The target is Crl, a sigma factor-binding protein from Moellerella wisconsensis. Its site spans a strand surface that includes D36, L38, C41, F53 and Y76, bordered by the P21–R24 loop and a short helical stretch at P48. The binder is a nanobody, and both chains are numbered sequentially, without an antibody numbering scheme.

Target sequence: MALPFDYSNGKYLKKFIDLGPYLRALKCQNDQYFFDSLVVCINTKIEPETREFWGWWLDLEKTDSEFVYRYQLGRYDNQGHWQAEPLDNHEVLSPIEQNIQDFHQRLCTVFDTLELKLLPSPQMTKFRLKLIA

Starting nanobody: QVQLVESGGGLVQPGGSLRLSCAASRSLSVDTRVGWYRQAPGKERESVASHLAFDYTEYADSVKGRFTISRDNAKNTVYLQMNSLKPEDTAVYYCTTVPPGGRFRSWGQGTQVTVSS

Modelled complex:
């Protein structure tokens, strides 16, 4: 039996809005939730409308009583799309990794409080940052 | 911490228009994401429109083609132009902002929009 979109989305969306500023509410559909953060501007010397950012995004999917998460790092391009790109500049990576780590701790705390199960996606086995709950 | 004050709400007939304004207490960087949420009585707060960094905009399906978000950086003001209003648009409308790398979302206190025949 499929749950009505408003009921399912509204129940968790309300809690996710309060986790921080990263929820992209208009990209969340049914049991799929999307978060992102633009952390470091790549070039501040070009027109603001064409600037790109290094940052991260999170896909969070509910399956039955479990949630599965997948973080990715990359570049937010000037068309508004995330590009998964390797990044090896430590001065850029450090603030991004700190931002993800802080958010992940809050996410885990909320899930513990709600007694809901939060699991990494299989794709997280190759994620460069070891996340600590 | 930026303070946000909405204005421009009120009572309007179906098919009418309103322009909401959101004044920020200090300059918003061009990279700050801004948006409008609304909450009708007995319903969850929902996103209506977002002005993302770089003038990329997103809209809820229920308002596409009728509402337009915009910003005037010189005036530190965010706008929501609402056209072809329907009774189901009745709600308190909230302005919100998130700077890059921000840890918390700033919210206004809201402005009431009532669409009634």
């Amino acid at each position: 039996m499929a749950l009505p979109f408003d009921y399912s989305n509204g129940k968790y969306l309300k809690k996710f809005i309060d986790l921080g500023p990263y929820l992209r509410a208009l990209k969340c559909q049914n049991d799929q939730y999307f978060f992102d953060s633009l952390v470091v501007c790549i070039n501040t010397k070009i027109e603001p409308e064409t600037r790109e950012f290094w940052g991260w995004w999170l896909d969070l999917e509910k399956t039955d009583s479990e949630f599965v998460y997948r973080y990715q790092l990359g570049r937010y391009d000037n068309q508004g799309h995330w590009q998964a790109e390797p990044l090896d500049n430590h001065e850029v990576l450090s603030p991004i990794e700190q931002n993800i780590q802080d958010f992940h701790q809050r996410l885990c705390t909320v899930f513990d409080t709600l007694e809901l199960k939060l699991l990494p996606s299989p794709q997280m086995t190759k994620f460069r940052l070891k996340l600590i709950a | 911490q930026v303070q946000l004050v909405e204005s421009g709400g009120g009572l309007v007939q179906p098919g009418g228009s309103l322009r909401l304004s959101c004044a920020a207490s200090r300059s918003l960087s061009v990279d700050t994401r801004v948006g409008w949420y609304r909450q009708a009585p007995g319903k969850e707060r929902e996103s209506v429109a977002s002005h993302l960094a770089f003038d990329y905009t997103e809209y809820a399906d229920s308002v596409k083609g009728r509402f337009t978000i915009s910003r005037d950086n010189a005036k530190n003001t965010v706008y929501l132009q609402m056209n072809s209003l329907k009774p189901e648009d009745t709600a308190v409308y909230y302005c919100t902002t998130v700077p890059p790398g921000g840890r918390f979302r700033s919210w206004g206190q809201g402005t009431q929009v009532t669409v009634s025949s």

All structures and outcomes here are computed rather than measured, and real binding may differ. Each design makes one replacement in the incumbent, the best binder so far, and is compared with it.

## Design 1: D31W

The D31W variant's engagement with the target likely fades sharply. In CDR1, D31 rests against the target's F53, while the tryptophan variant has no reliable predicted pose. An aromatic neighbour might seem inviting, but the large indole may not fit.

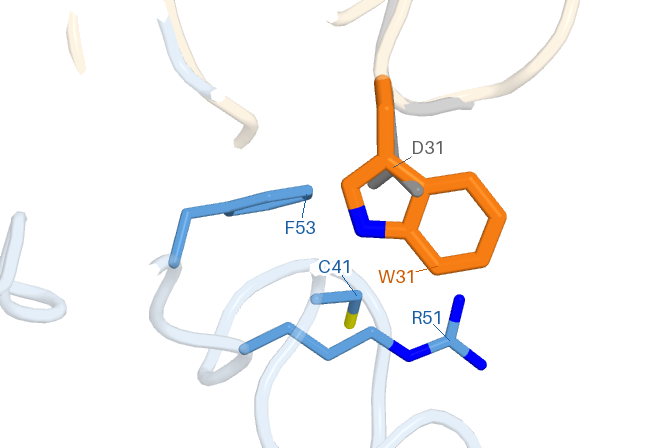
D31W overlaid on the earlier pose near target C41, R51 and F53, with the old side chain gray, the new one orange and target residues blue. Dashes in these pictures mark polar contacts in a single prediction; the text follows the consensus of the predictions, so the two can differ.

## Design 2: R105A

R105A is expected to weaken binding greatly. This CDR3 arginine lies against the target's P21 and hydrogen-bonds to its backbone. Alanine is too short to do either, which may explain why the placement becomes uncertain.

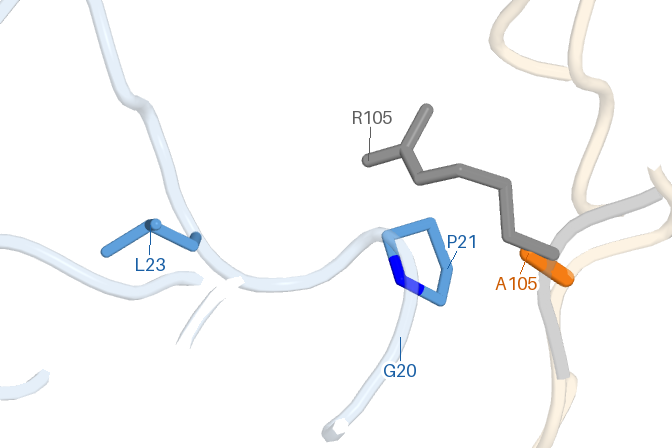
R105A near target G20, P21 and L23.

## Design 3: R103L

With R103L, predicted binding deteriorates markedly. R103 in CDR3 forms a salt bridge with the target's D102 but also sits near its positive R106. Leucine removes attraction and repulsion together, and no dependable pose remains, suggesting that the attraction matters more.

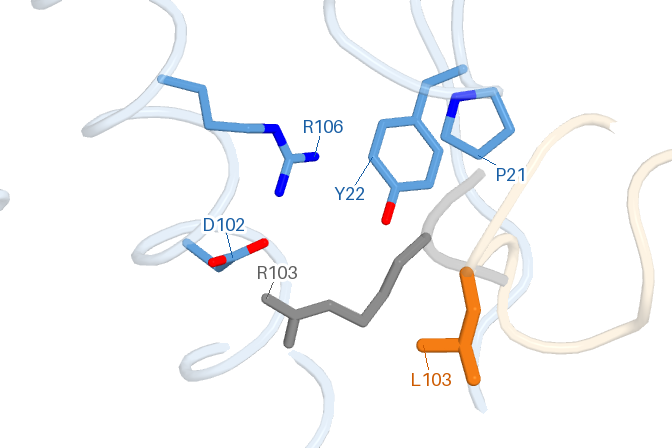
R103L overlaid on the earlier pose near target P21, Y22, D102 and R106.

## Design 4: G102S

According to the structural model, G102S leaves binding essentially unaffected. The backbone of this CDR3 glycine hydrogen-bonds to the target's Y22, whereas serine only grazes P21 and Y22. That bond appears dispensable, and the incumbent keeps glycine.

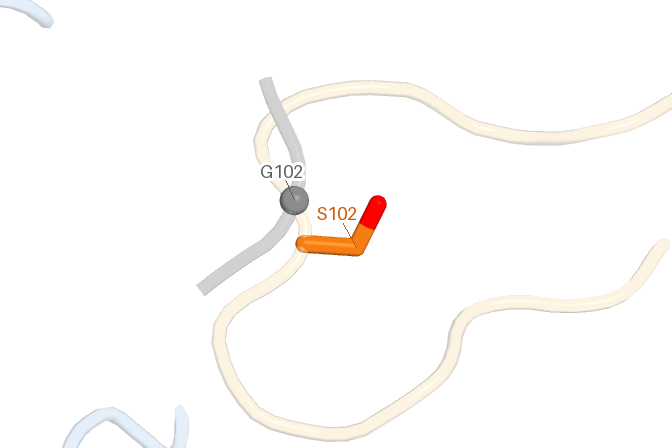
Close-up of G102S, with no target residue near enough to be drawn.

## Design 5: R103P

With R103P, the binder is expected to bind far less tightly. Proline cannot pair with the target's D102, and the pose is unresolved. It also restricts the backbone, but the lost charge is the explanation it shares with leucine.

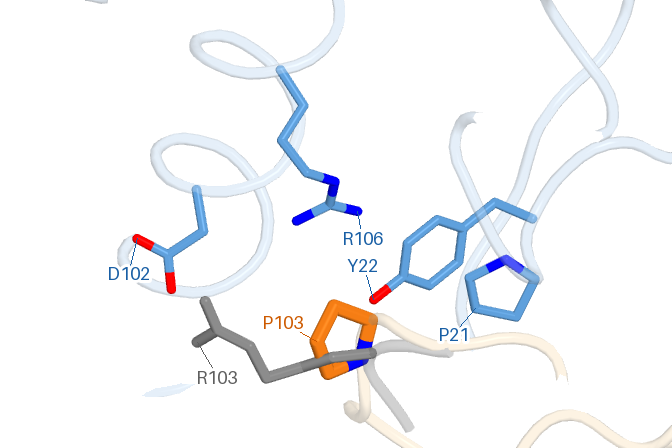
R103P near target P21, Y22, D102 and R106.

## Design 6: R33N

Given R33N, the binder is predicted to bind much worse. R33 in CDR1 forms a salt bridge with the target's D36, close to the like-charged R24. Shorter, neutral asparagine yields no trustworthy pose, so relieving that repulsion apparently cannot repay the lost bridge.

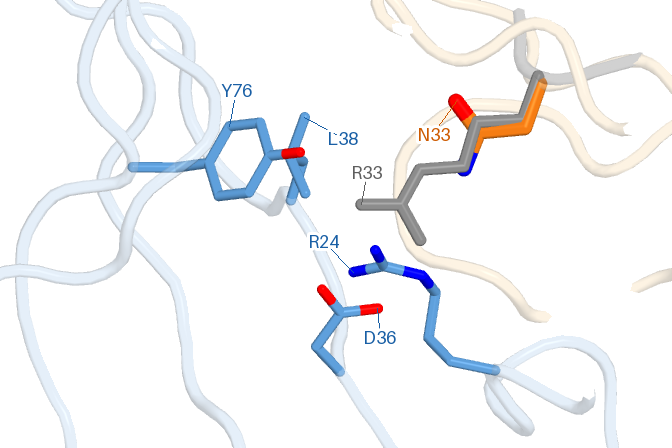
R33N overlaid on the earlier pose near target R24, D36, L38 and Y76.

## Design 7: Y56E

The Y56E variant's engagement with the target is predicted to fade. Y56 in CDR2 only brushes the target's Y76 and Q79, yet glutamate leaves the placement in doubt. Such light contacts do not explain the decline.

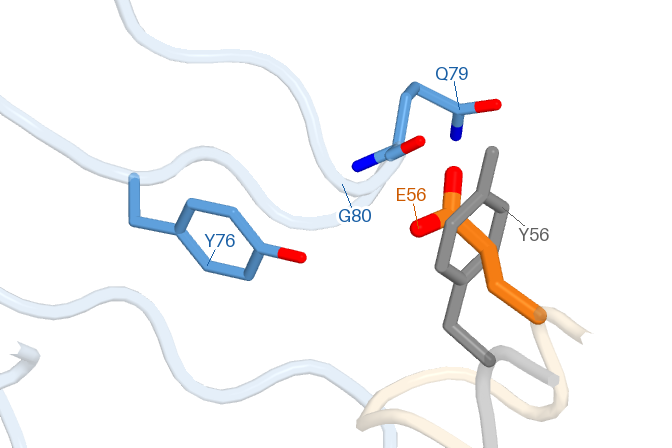
Y56E near target Y76, Q79 and G80.

## Design 8: R33S

R33S is expected to weaken binding, and its pose is uncertain. Serine costs less than asparagine, but likewise lacks the reach and charge that let arginine pair with the target's D36.

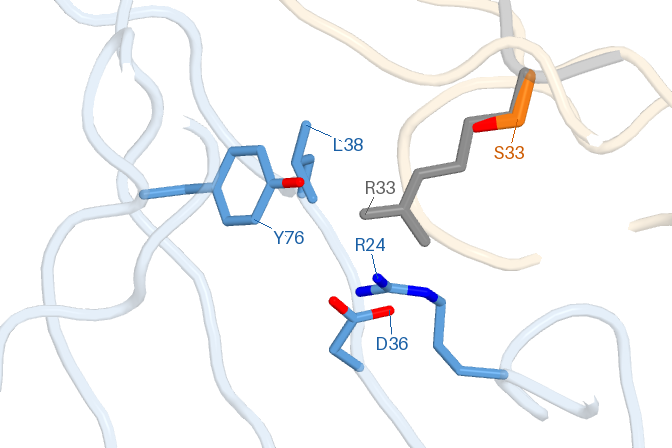
R33S overlaid on the earlier pose near target R24, D36, L38 and Y76.

## Design 9: D31E

With D31E, predicted binding stays about the same. Glutamate keeps the contact with the target's F53 and reaches R51 for a salt bridge, while the binder's F54 picks up the target's D77. Exposed salt bridges often yield little because water already solvates both charges, which may apply here. D31 stays.

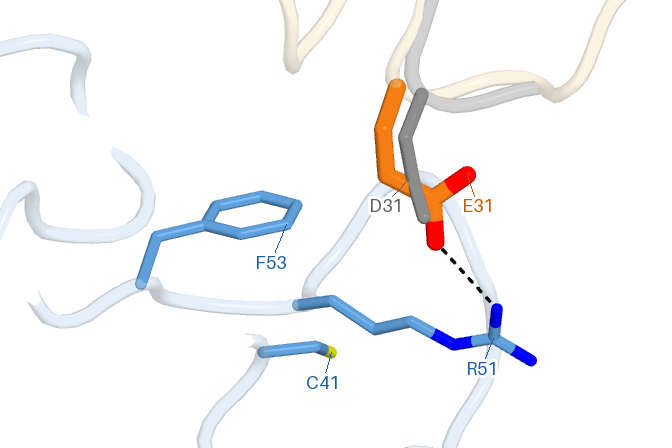
D31E near target C41, R51 and F53.

## Design 10: Y59F

In the model, Y59F decreases binding. This CDR2 tyrosine makes only glancing contact with the target's L26, yet removing its hydroxyl leaves no well-defined pose. The contacts offer no clear reason.

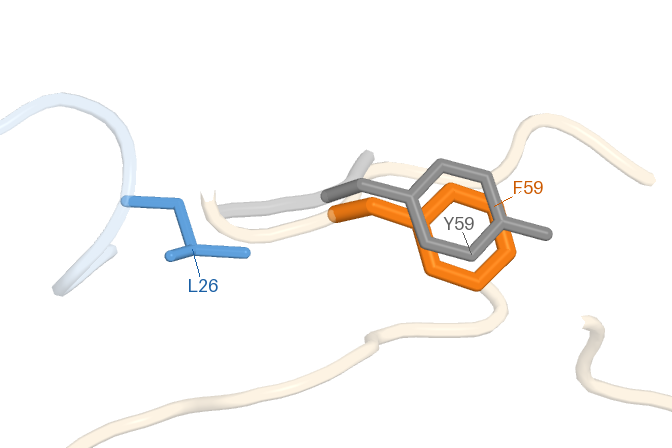
Y59F near target L26.

## Design 11: R103N

With R103N, the binder is expected to bind much less tightly. Asparagine is polar but cannot form arginine's salt bridge to the target's D102, and the placement is again unreliable. Hydrophobic, rigid and polar replacements all point to a need for the long, positive side chain.

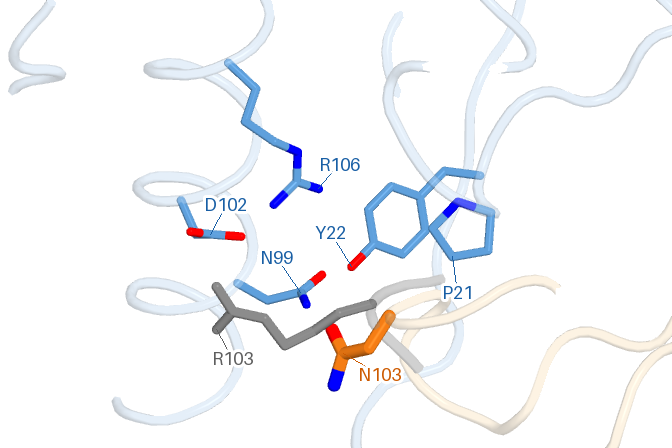
R103N overlaid on the earlier pose near target P21, Y22, N99, D102 and R106.

## Design 12: D55R

Given D55R, the binder is predicted to bind better. D55 in CDR2 has no consistent target contact, whereas arginine hydrogen-bonds to the backbone of the target's P48 and R51 and lies along E49. Nearby, binder F54 releases E49, binder L52 meets the target's L38 and Y76, and binder R33 settles against R24.

Arginine's long reach and hydrogen-bond donors suit exposed backbone carbonyls, and removing a negative charge near E49 may also help. This design becomes the incumbent.

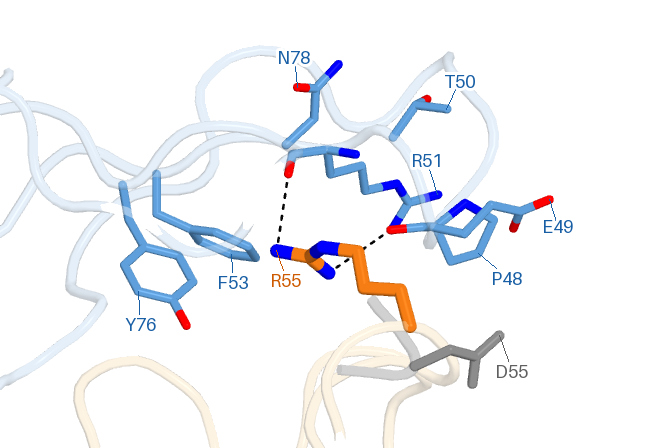
D55R near target P48, E49, T50, R51, F53, Y76 and N78.

## Design 13: R33D

The R33D variant's engagement with the target likely drops steeply. Aspartate makes a salt bridge with the target's R24 but gives up the one with D36. Binder E58 also loses its bridge to R24, and binder R105 comes close to that same positive residue. A new contact between binder F54 and the target's P48 does not compensate. As with the neutral replacements, losing D36 is the likely common cost.

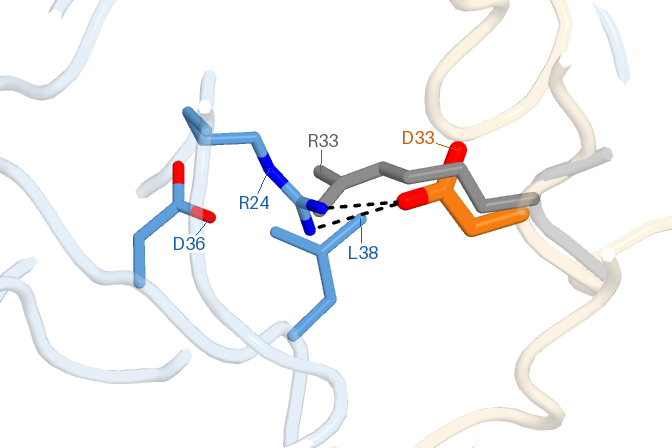
R33D near target R24, D36 and L38.

## Design 14: P100L

P100L is expected to improve binding. In the incumbent, this CDR3 proline just skims the target's L38. Leucine nestles against L38, V39, V40, C41 and F53, plausibly burying a hydrophobic patch that proline leaves underused. Binder F54 also gains contact with the target's P48, although R55 loses its hydrogen bond to the target's R51 backbone. The new incumbent carries D55R/P100L.

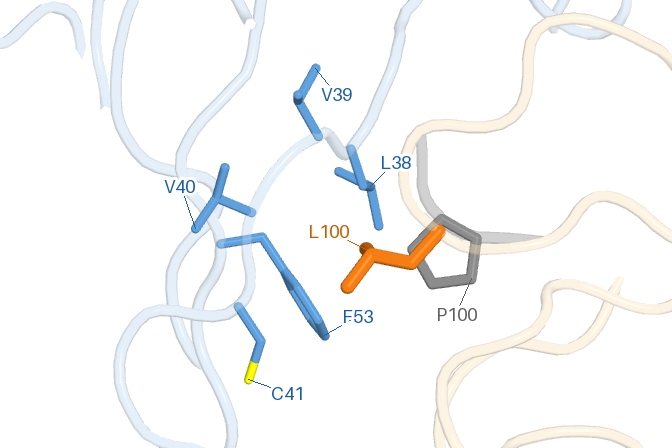
P100L near target L38, V39, V40, C41 and F53.

## Design 15: A53F

With A53F, predicted binding is roughly unchanged. The CDR2 alanine lightly touches the target's P48 and E49, and phenylalanine presses against both, as well as the target's own F53. However, the binder's F54 loses P48, so one ring may simply be taking over from another. The replacement is not kept.

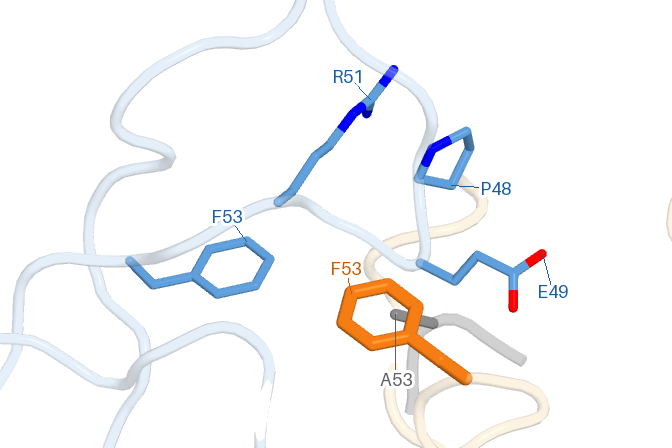
A53F near target P48, E49, R51 and F53.

## Design 16: A53P

According to the structural model, A53P increases binding. Alanine's faint contacts with the target's P48 and E49 disappear, and proline makes no lasting ones. Instead, binder R55 gains hydrogen bonds to the backbone of the target's P48 and R51, and binder R33 adds one to the backbone of D36. Some packing is lost: binder R33, L52 and R55 ease away from target R24, L38 and E49, respectively.

Proline may hold CDR2 in a shape that favors those hydrogen bonds, an indirect benefit that phenylalanine would not offer. The incumbent now carries A53P/D55R/P100L.

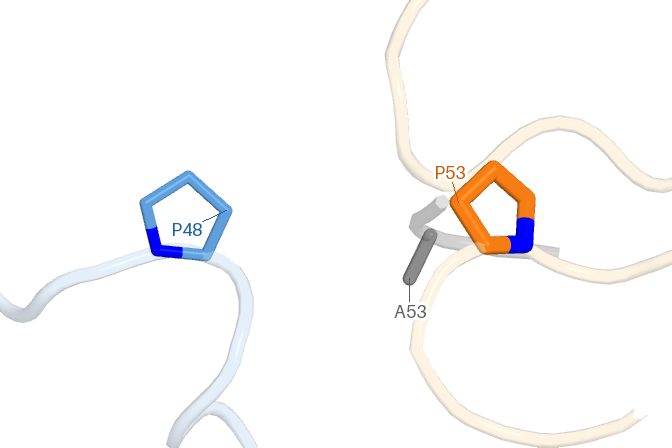
A53P near target P48.

## Design 17: V98L

With V98L, the binder is expected to bind far less tightly. Both side chains at this CDR3 position sit against the target's P21. Binder G102 gains a backbone hydrogen bond to the target's Y22, while binder R103 approaches the like-charged target R106. The larger leucine may shift the loop, but these contacts do not fully explain so large a loss.

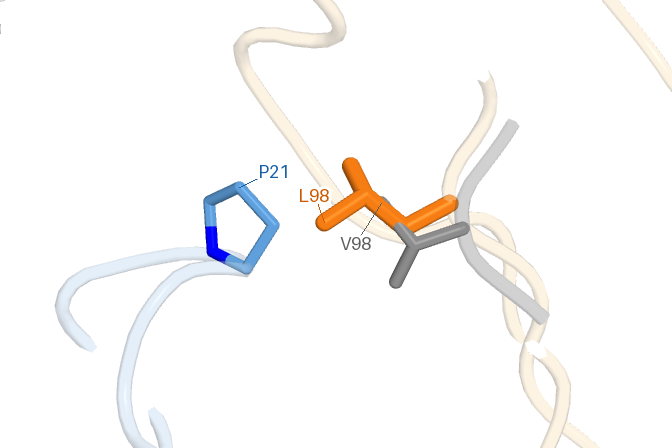
V98L near target P21.

## Design 18: R33E

Given R33E, the binder is predicted to bind much worse. Glutamate pairs with the target's R24 but forfeits both the salt bridge and the backbone hydrogen bond to D36. Binder R55 loses the target's N78 and G80, and binder Y56 loses R24, though binder G102 gains a hydrogen bond to Y22. Once more, R24 seems a poor substitute for D36 as a partner.

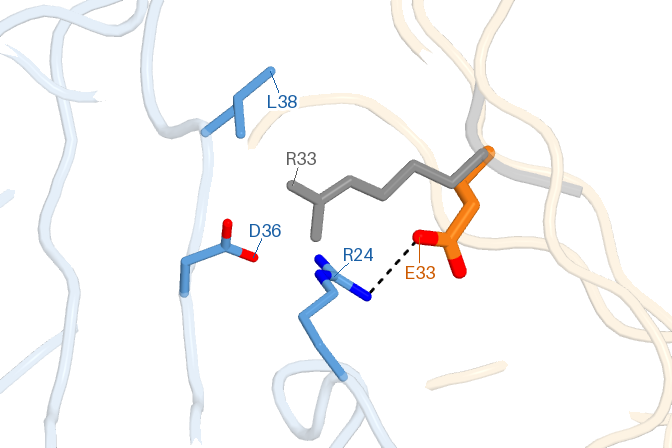
R33E near target R24, D36 and L38.

## The final design and what the site favors

The best design is A53P/D55R/P100L, with a confidently modelled interface and far better predicted binding than the start.

Final nanobody: QVQLVESGGGLVQPGGSLRLSCAASRSLSVDTRVGWYRQAPGKERESVASHLPFRYTEYADSVKGRFTISRDNAKNTVYLQMNSLKPEDTAVYYCTTVPLGGRFRSWGQGTQVTVSS

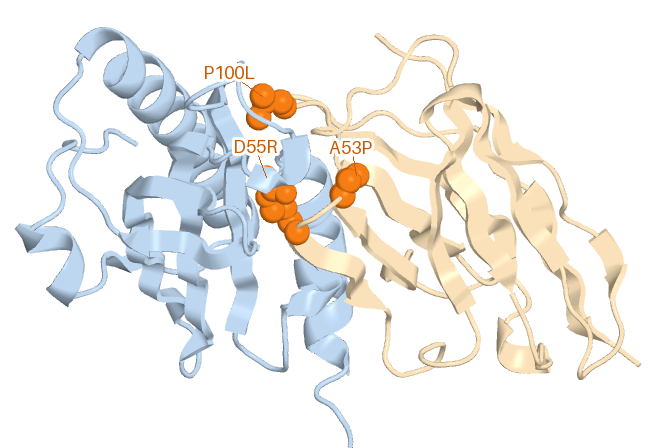
The whole final complex, with the target pale blue, the binder pale orange and the side chains that differ from the start as orange spheres.

The predictions favor long, positive side chains at several binder positions: R33 for the target's D36, R103 for its D102, R105 for the P21 backbone, and R55 for the backbone of P48 and R51. They favor leucine at 100 against the target's hydrophobic L38, C41 and F53, compact valine at 98 beside P21, and proline at 53, probably for loop shape. Around these, binder G101 hydrogen-bonds backbone to backbone with the target's L38, and binder E58 pairs with R24. In the framework, Y37 and W107 cover the target's I17, and E44 pairs with K14.

Either acidic residue suits binder position 31, and tyrosines are best retained at 56 and 59. The predictions argue against tryptophan at 31, leucine at 98, and giving up the arginines at 33, 103 or 105, even where a like charge sits nearby.